# Side-chain preferences of a nanobody against a RelE/ParE family toxin

The target's N-terminal methionine is the most distinctive residue of this site: it lies in a loop beside a helical surface of nonpolar and charged side chains, and the starting nanobody meets it through both packing and backbone hydrogen bonding. The target is a RelE/ParE family toxin of a type II toxin-antitoxin system from Alphaproteobacteria. All structures and binding effects described here come from computation, not measurement.

Target sequence: MAEYRLSAQAEAQIDKILDWSQEKFGDLARERCAALLVAAMEDVAEDPEQKSVSWKRTAFGSIGAYHISHSRRRVPDPPGPGGDPRHFLVFRIGHEGIVDILGFIHERMLFGRALGRIVSENRGDT

Starting nanobody (VHH): QVQLVESGGGLVQAGGSLRLSCAASGYTSDIYRMGWYRQAPGKERELVAGISLITGSLYYADSVKGRFTISRDNAKNTVYLQMNSLKPEDTAVYYCAARLLSKLSKDYWGQGTQVTVSS

Co-folded model of the target and the binder:
Amino acid sequence: MAEYRLSAQAEAQIDKILDWSQEKFGDLARERCAALLVAAMEDVAEDPEQKSVSWKRTAFGSIGAYHISHSRRRVPDPPGPGGDPRHFLVFRIGHEGIVDILGFIHERMLFGRALGRIVSENRGDT
Amino acid sequence: QVQLVESGGGLVQAGGSLRLSCAASGYTSDIYRMGWYRQAPGKERELVAGISLITGSLYYADSVKGRFTISRDNAKNTVYLQMNSLKPEDTAVYYCAARLLSKLSKDYWGQGTQVTVSS
């Protein structure tokens, strides 16, 4: 597996996704959701140029988008219906070729607006 | 809480071999990544080898590829680093690290074990 870096914004979004999964579907679902998010980040870091990545040009550079469902086979099926998070992982190739995970966008959001917000907040990331 | 205990370090001549072990205990059920880092005097800590417990993927730094092998004993929550064809530049403190699903970006560290390779 290759290294990746997790921004403060991405970390906060992961926490929100996991809290939601636990609230709606319980502790096992939270654990499975975390494993799926990790699998997606590892798959992107291993091959950021894979076919499952959509590349977007922005005012702030090239940004990759990867729907986390592409990594679903790496984790067991959820114990009940509706357990999978439905998000795009958003990243860039950063310093020394290491992938920077910038955030997550739910598939029902207006993607362009959400992407712009993520990119802007990661420029001033603290 | 997770505790990591390294063993197997020591002094060895160039060309020799060592096998490091890292045993995880305590709250281990959600470990998703284990790996070995090293830090030589005056240098930054670097990832040497890693294993994902989610994808099964392995990582090796270019400087150790073909010489070092990381492996895992699932039954014992133990990760090994087999170090062959050791060179003086492999001299460092070697640290075991783990990441848990409960806090995805936090590394938990062992105490470190010294590896010294004499020429």

Numbering is sequential along each chain and follows no antibody scheme. Initially, the binder's R33, S57 and Y59 surround target M1, whose backbone hydrogen-bonds to that of binder L58. Binder Y32, I54, L101 and L104 cover a nonpolar patch formed by target I14, A34, A35, V38 and A39, while binder S52 and T55 hydrogen-bond to target E42. Every mutation is made in the binder, on the best design so far, and judged against it.

## 1. T55S

T55S, in CDR2, gives a poorer predicted binder than the starting design. Threonine hydrogen-bonds to target E42 and rests against A39, E42 and R74, whereas serine keeps only the hydrogen bond. The missing methyl group probably accounts for the decline, which occurs despite a new salt bridge between binder K103 and target D15.

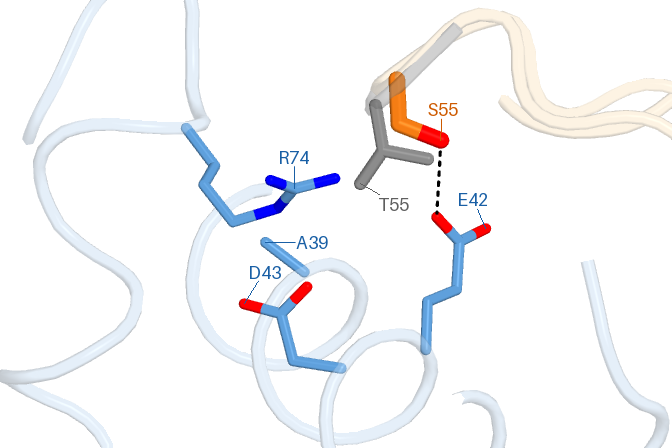
T55S beside target A39, E42, D43 and R74, with the old side chain in gray, the new one in orange and target residues in blue. In every panel, a dashed line is a polar contact in that particular model; the text counts only contacts that most of the models share.

## 2. R33H

The CDR1 variant R33H is a poorer predicted binder. Arginine lies against target M1, but histidine only grazes it. The shorter, more rigid side chain seems unable to replace the surface that arginine offers the methionine.

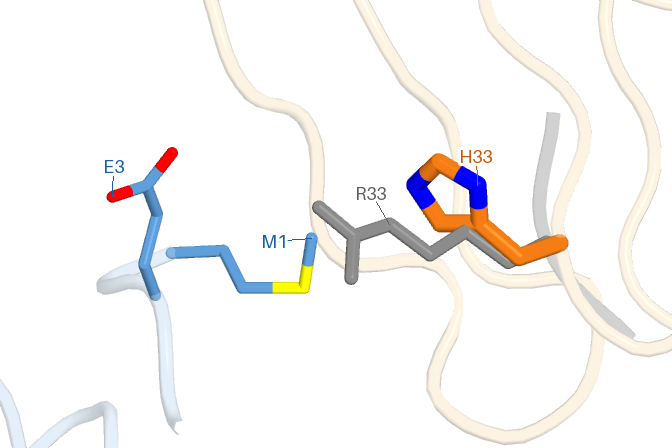
R33H with target M1 and E3.

## 3. I54E/L101P

Combining I54E in CDR2 with L101P in CDR3 produces a much poorer predicted binder. Originally I54 covers target A35 and A39, and L101 covers A34 and A35; the variant cannot be placed reliably on the target. A carboxylate facing alanines and a proline constraining the loop are both plausible causes, but their effects cannot be separated.

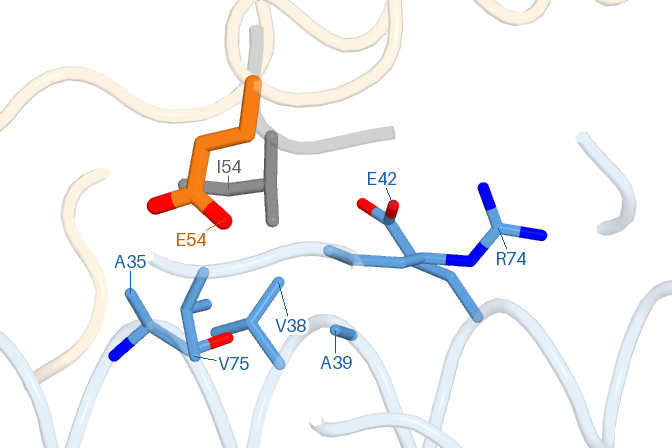
I54E, with the variant overlaid on the earlier design's pose, near target A35, V38, A39, E42, R74 and V75.

## 4. D30L

With D30L in CDR1, the nanobody is a better predicted binder, and this variant becomes the best design so far. Aspartate scarcely reaches target E31, whereas leucine settles against it. Removing a negative charge near that glutamate may relieve repulsion. Elsewhere, binder I54 gains contact with target V38 and binder K103 forms a salt bridge with target D15, although binder T55 loses contact with target A39.

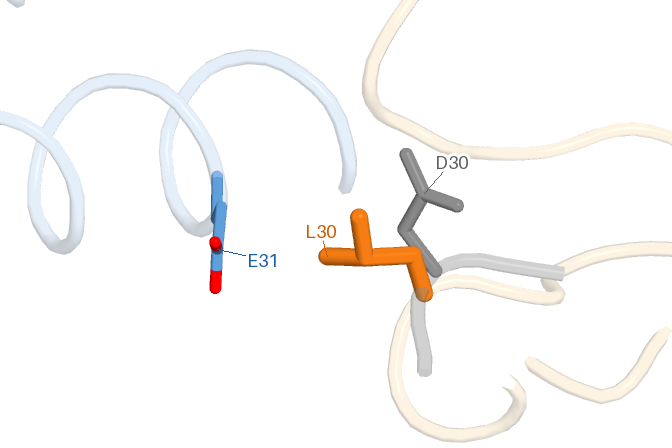
D30L next to target E31.

## 5. R33P

Adding R33P to the D30L design makes it a far poorer predicted binder. Arginine had rested against target M1, and with proline no dependable arrangement of the complex emerges. Proline lacks both a long side chain and a backbone amide hydrogen, so it may disturb the end of CDR1 as well as uncover the methionine.

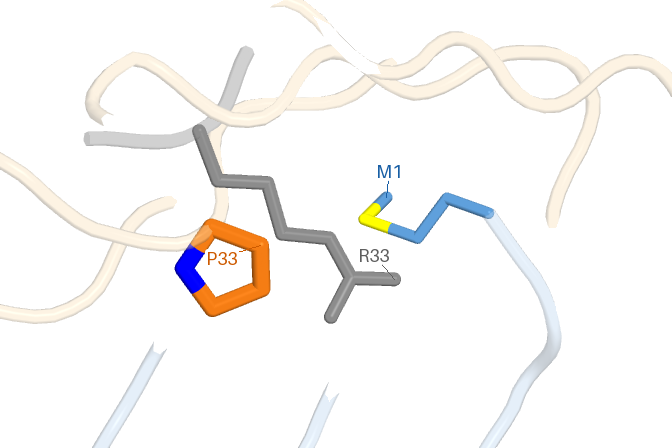
R33P and target M1.

## 6. R33Y/G50R

The pair R33Y/G50R, spanning CDR1 and CDR2, yields a much poorer predicted binder. Tyrosine makes no lasting target contact where R33 had met target M1, while the new R50 leans on that methionine, which glycine had hardly reached. Binder Y32 gains hydrogen bonds to target Y4 and E42, and contact with target A39 passes from binder I54 to T55. The relocated arginine apparently does not substitute for the original, although neither mutation can be blamed individually.

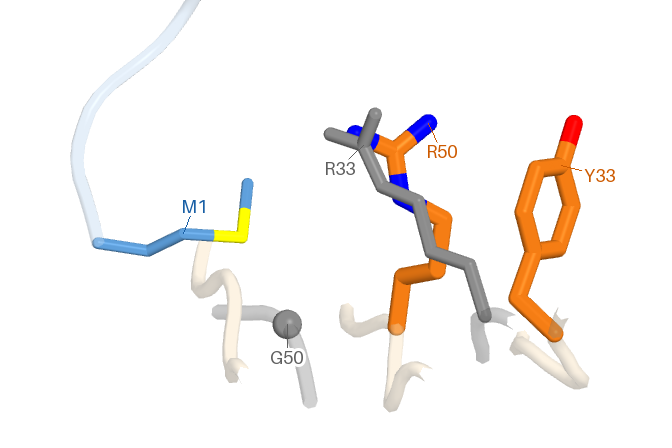
R33Y/G50R around target M1.

## 7. L30Q

L30Q is a comparable predicted binder, and leucine is retained. Glutamine hydrogen-bonds to target E31, where leucine simply rests against it. That a polar and a nonpolar residue serve about equally suggests that the earlier gain owes more to losing aspartate's charge than to adding hydrophobic surface.

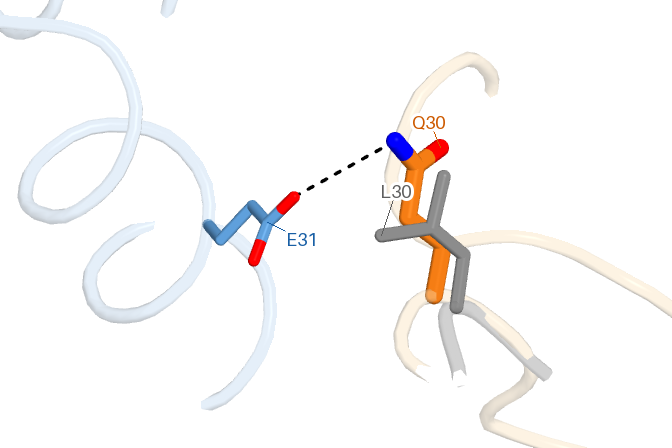
L30Q alongside target E31.

## 8. Y59F/L101Q

Together, Y59F in CDR2 and L101Q in CDR3 make a far poorer predicted binder. Phenylalanine preserves tyrosine's contact with target M1. Glutamine still meets target A34 and hydrogen-bonds to the backbone of E31, but gives up A35.

Other contacts shift too: binder T55 exchanges its packing against target E42 for A39, which binder I54 leaves; binder S57 hydrogen-bonds to target R74; and binder S105 reaches target E11. A polar amide may suit the alanine surface badly, though the lost tyrosine hydroxyl could also contribute.

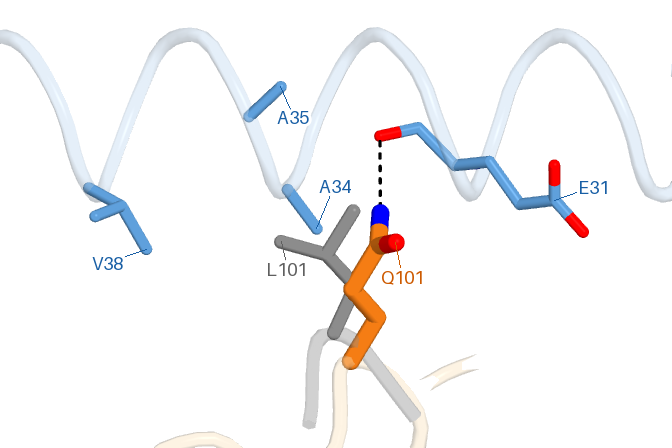
L101Q with target E31, A34, A35 and V38.

## 9. T55L

A poorer predicted binder results from T55L. Leucine maintains contact with target E42 and R74 but cannot donate threonine's hydrogen bond to E42, and a new contact between binder S105 and target E11 does not compensate. Taken with T55S, this suggests that the position benefits from both a hydroxyl and some nonpolar bulk.

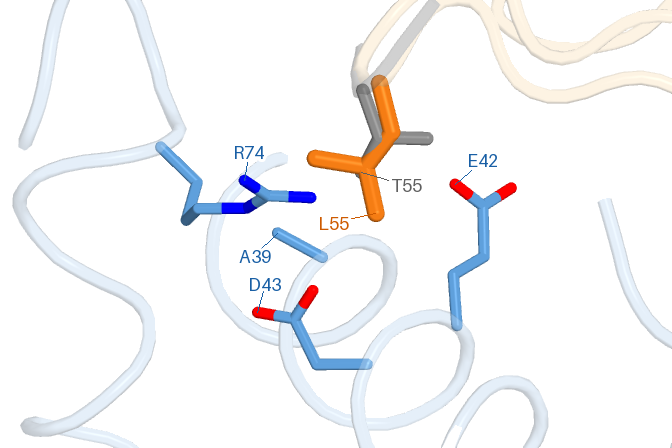
T55L among target A39, E42, D43 and R74.

## 10. Y32S/S102N

The variant carrying Y32S in CDR1 and S102N in CDR3 is a much poorer predicted binder. Beforehand, Y32 lies against target V38 and S102 only brushes target R30; afterwards, the binder's placement is too uncertain to assign contacts. Losing the aromatic cover over valine is a reasonable explanation, but it is not tested alone.

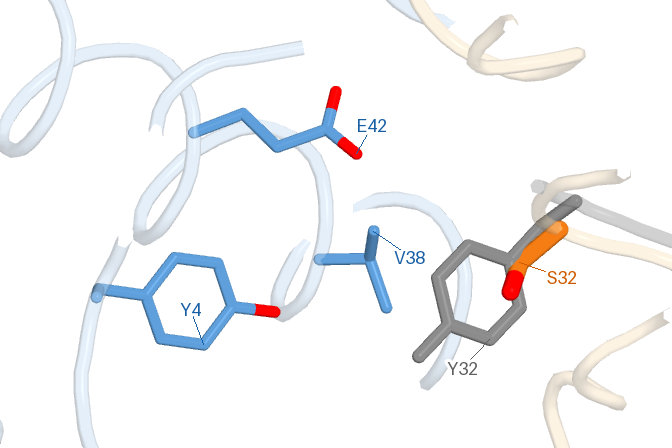
Y32S near target Y4, V38 and E42.

## 11. L30P/I51Q

L30P in CDR1 with I51Q in CDR2 gives a better predicted binder, and both mutations are carried forward. Proline sits against target E31 as leucine did, and position 51 remains only marginally in touch with target M1. Binder T55 recovers its contact with target A39. These small differences do not clearly explain the gain; proline might steady CDR1, but either mutation could be responsible.

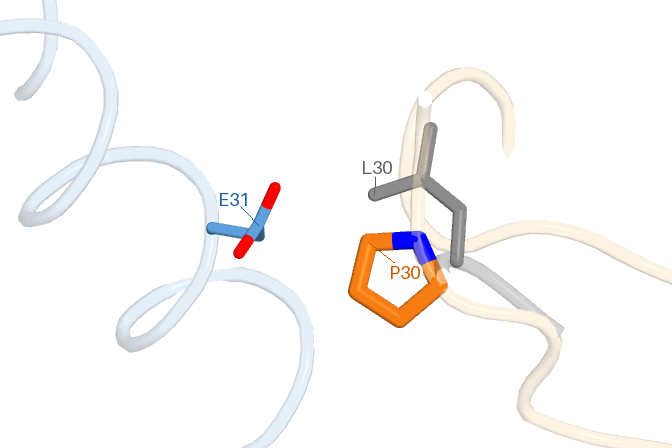
L30P beside target E31.

## 12. L101I

Made on the design with P30 and Q51, L101I is a far poorer predicted binder. Isoleucine keeps leucine's contacts with target A34 and A35 and adds E31, but the salt bridge from binder K103 to target D15 disappears. Branching closer to the backbone may alter how CDR3 sits, which would make shape important here as well as hydrophobicity.

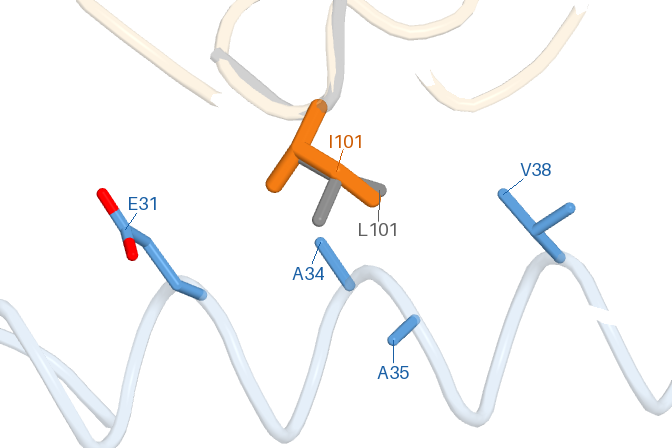
L101I with target E31, A34, A35 and V38.

## 13. L104F

The CDR3 mutation L104F leaves a much poorer predicted binder. Like leucine, phenylalanine touches target I14 and V38, and it extends to M41 as well. Binder K103, however, loses its salt bridge with target D15. The larger ring may displace the loop at a cost that outweighs the added contact.

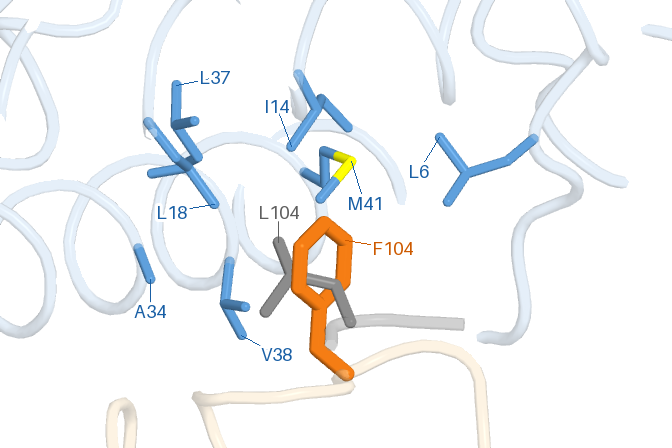
L104F amid target L6, I14, L18, A34, L37, V38 and M41.

## 14. L101D/L104T

Changing two CDR3 leucines, in L101D/L104T, creates a far poorer predicted binder. L101 had covered target A34 and A35, and L104 target I14 and V38; the variant has no trustworthy modelled orientation. A charged residue and a smaller polar one probably match this nonpolar patch badly, though their shares of the loss are unknown.

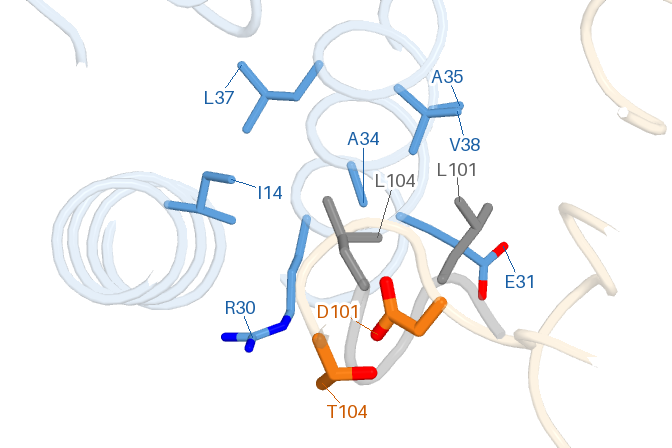
L101D/L104T, superimposed on the earlier design's pose, with target I14, R30, E31, A34, A35, L37 and V38.

## 15. L101K

L101K is a much poorer predicted binder than the best design so far. Where leucine lay over target A34 and A35, lysine leaves the complex without a reliable geometry. Although the acidic target E31 is nearby, the alanine surface seems not to accommodate a long, charged side chain.

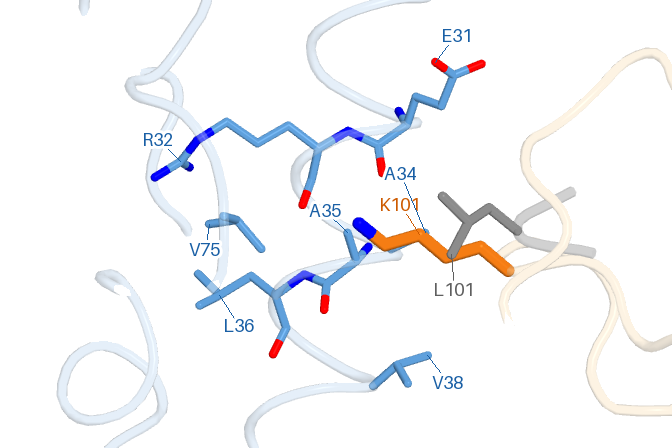
L101K, laid over the earlier design's pose, near target E31, R32, A34, A35, L36, V38 and V75.

## The resulting design and what the target favors

The best design overall is variant 11, which differs from the start by D30P/I51Q. It is a better predicted binder than the starting nanobody, and its interface is modelled with confidence.

Final sequence: QVQLVESGGGLVQAGGSLRLSCAASGYTSPIYRMGWYRQAPGKERELVAGQSLITGSLYYADSVKGRFTISRDNAKNTVYLQMNSLKPEDTAVYYCAARLLSKLSKDYWGQGTQVTVSS

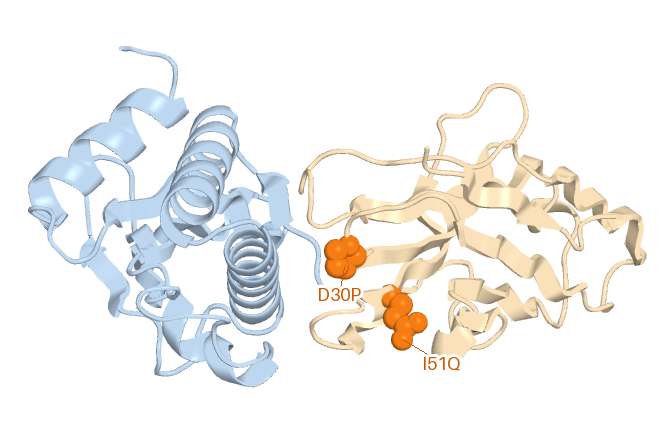
The whole final complex, with the target in pale blue, the binder in pale orange and the side chains changed by D30P/I51Q as orange spheres.

The predictions favor closely fitted nonpolar side chains over the target's helical patch, especially binder L101 against target A34 and A35 and binder L104 against target I14 and V38. Binder Y32 and I54 complete this cover, although neither is mutated alone. At target M1, arginine is the favored residue at binder position 33, accompanied by S57, Y59 and the backbone of L58.

Around the acidic residues, the predictions favor threonine at binder position 55, which joins S52 in hydrogen-bonding to target E42, and an uncharged residue at position 30, opposite target E31. The final model also pairs binder K103 with target D15 and hydrogen-bonds binder S105 to target E11, though neither contact is tested directly.

They disfavor aspartate at binder position 30, histidine or proline at 33, loss of either hydroxyl or bulk at 55, lysine or even isoleucine at 101, and phenylalanine at 104. On this surface, preserving the fit of the CDR3 leucines appears to matter more than reaching additional target residues.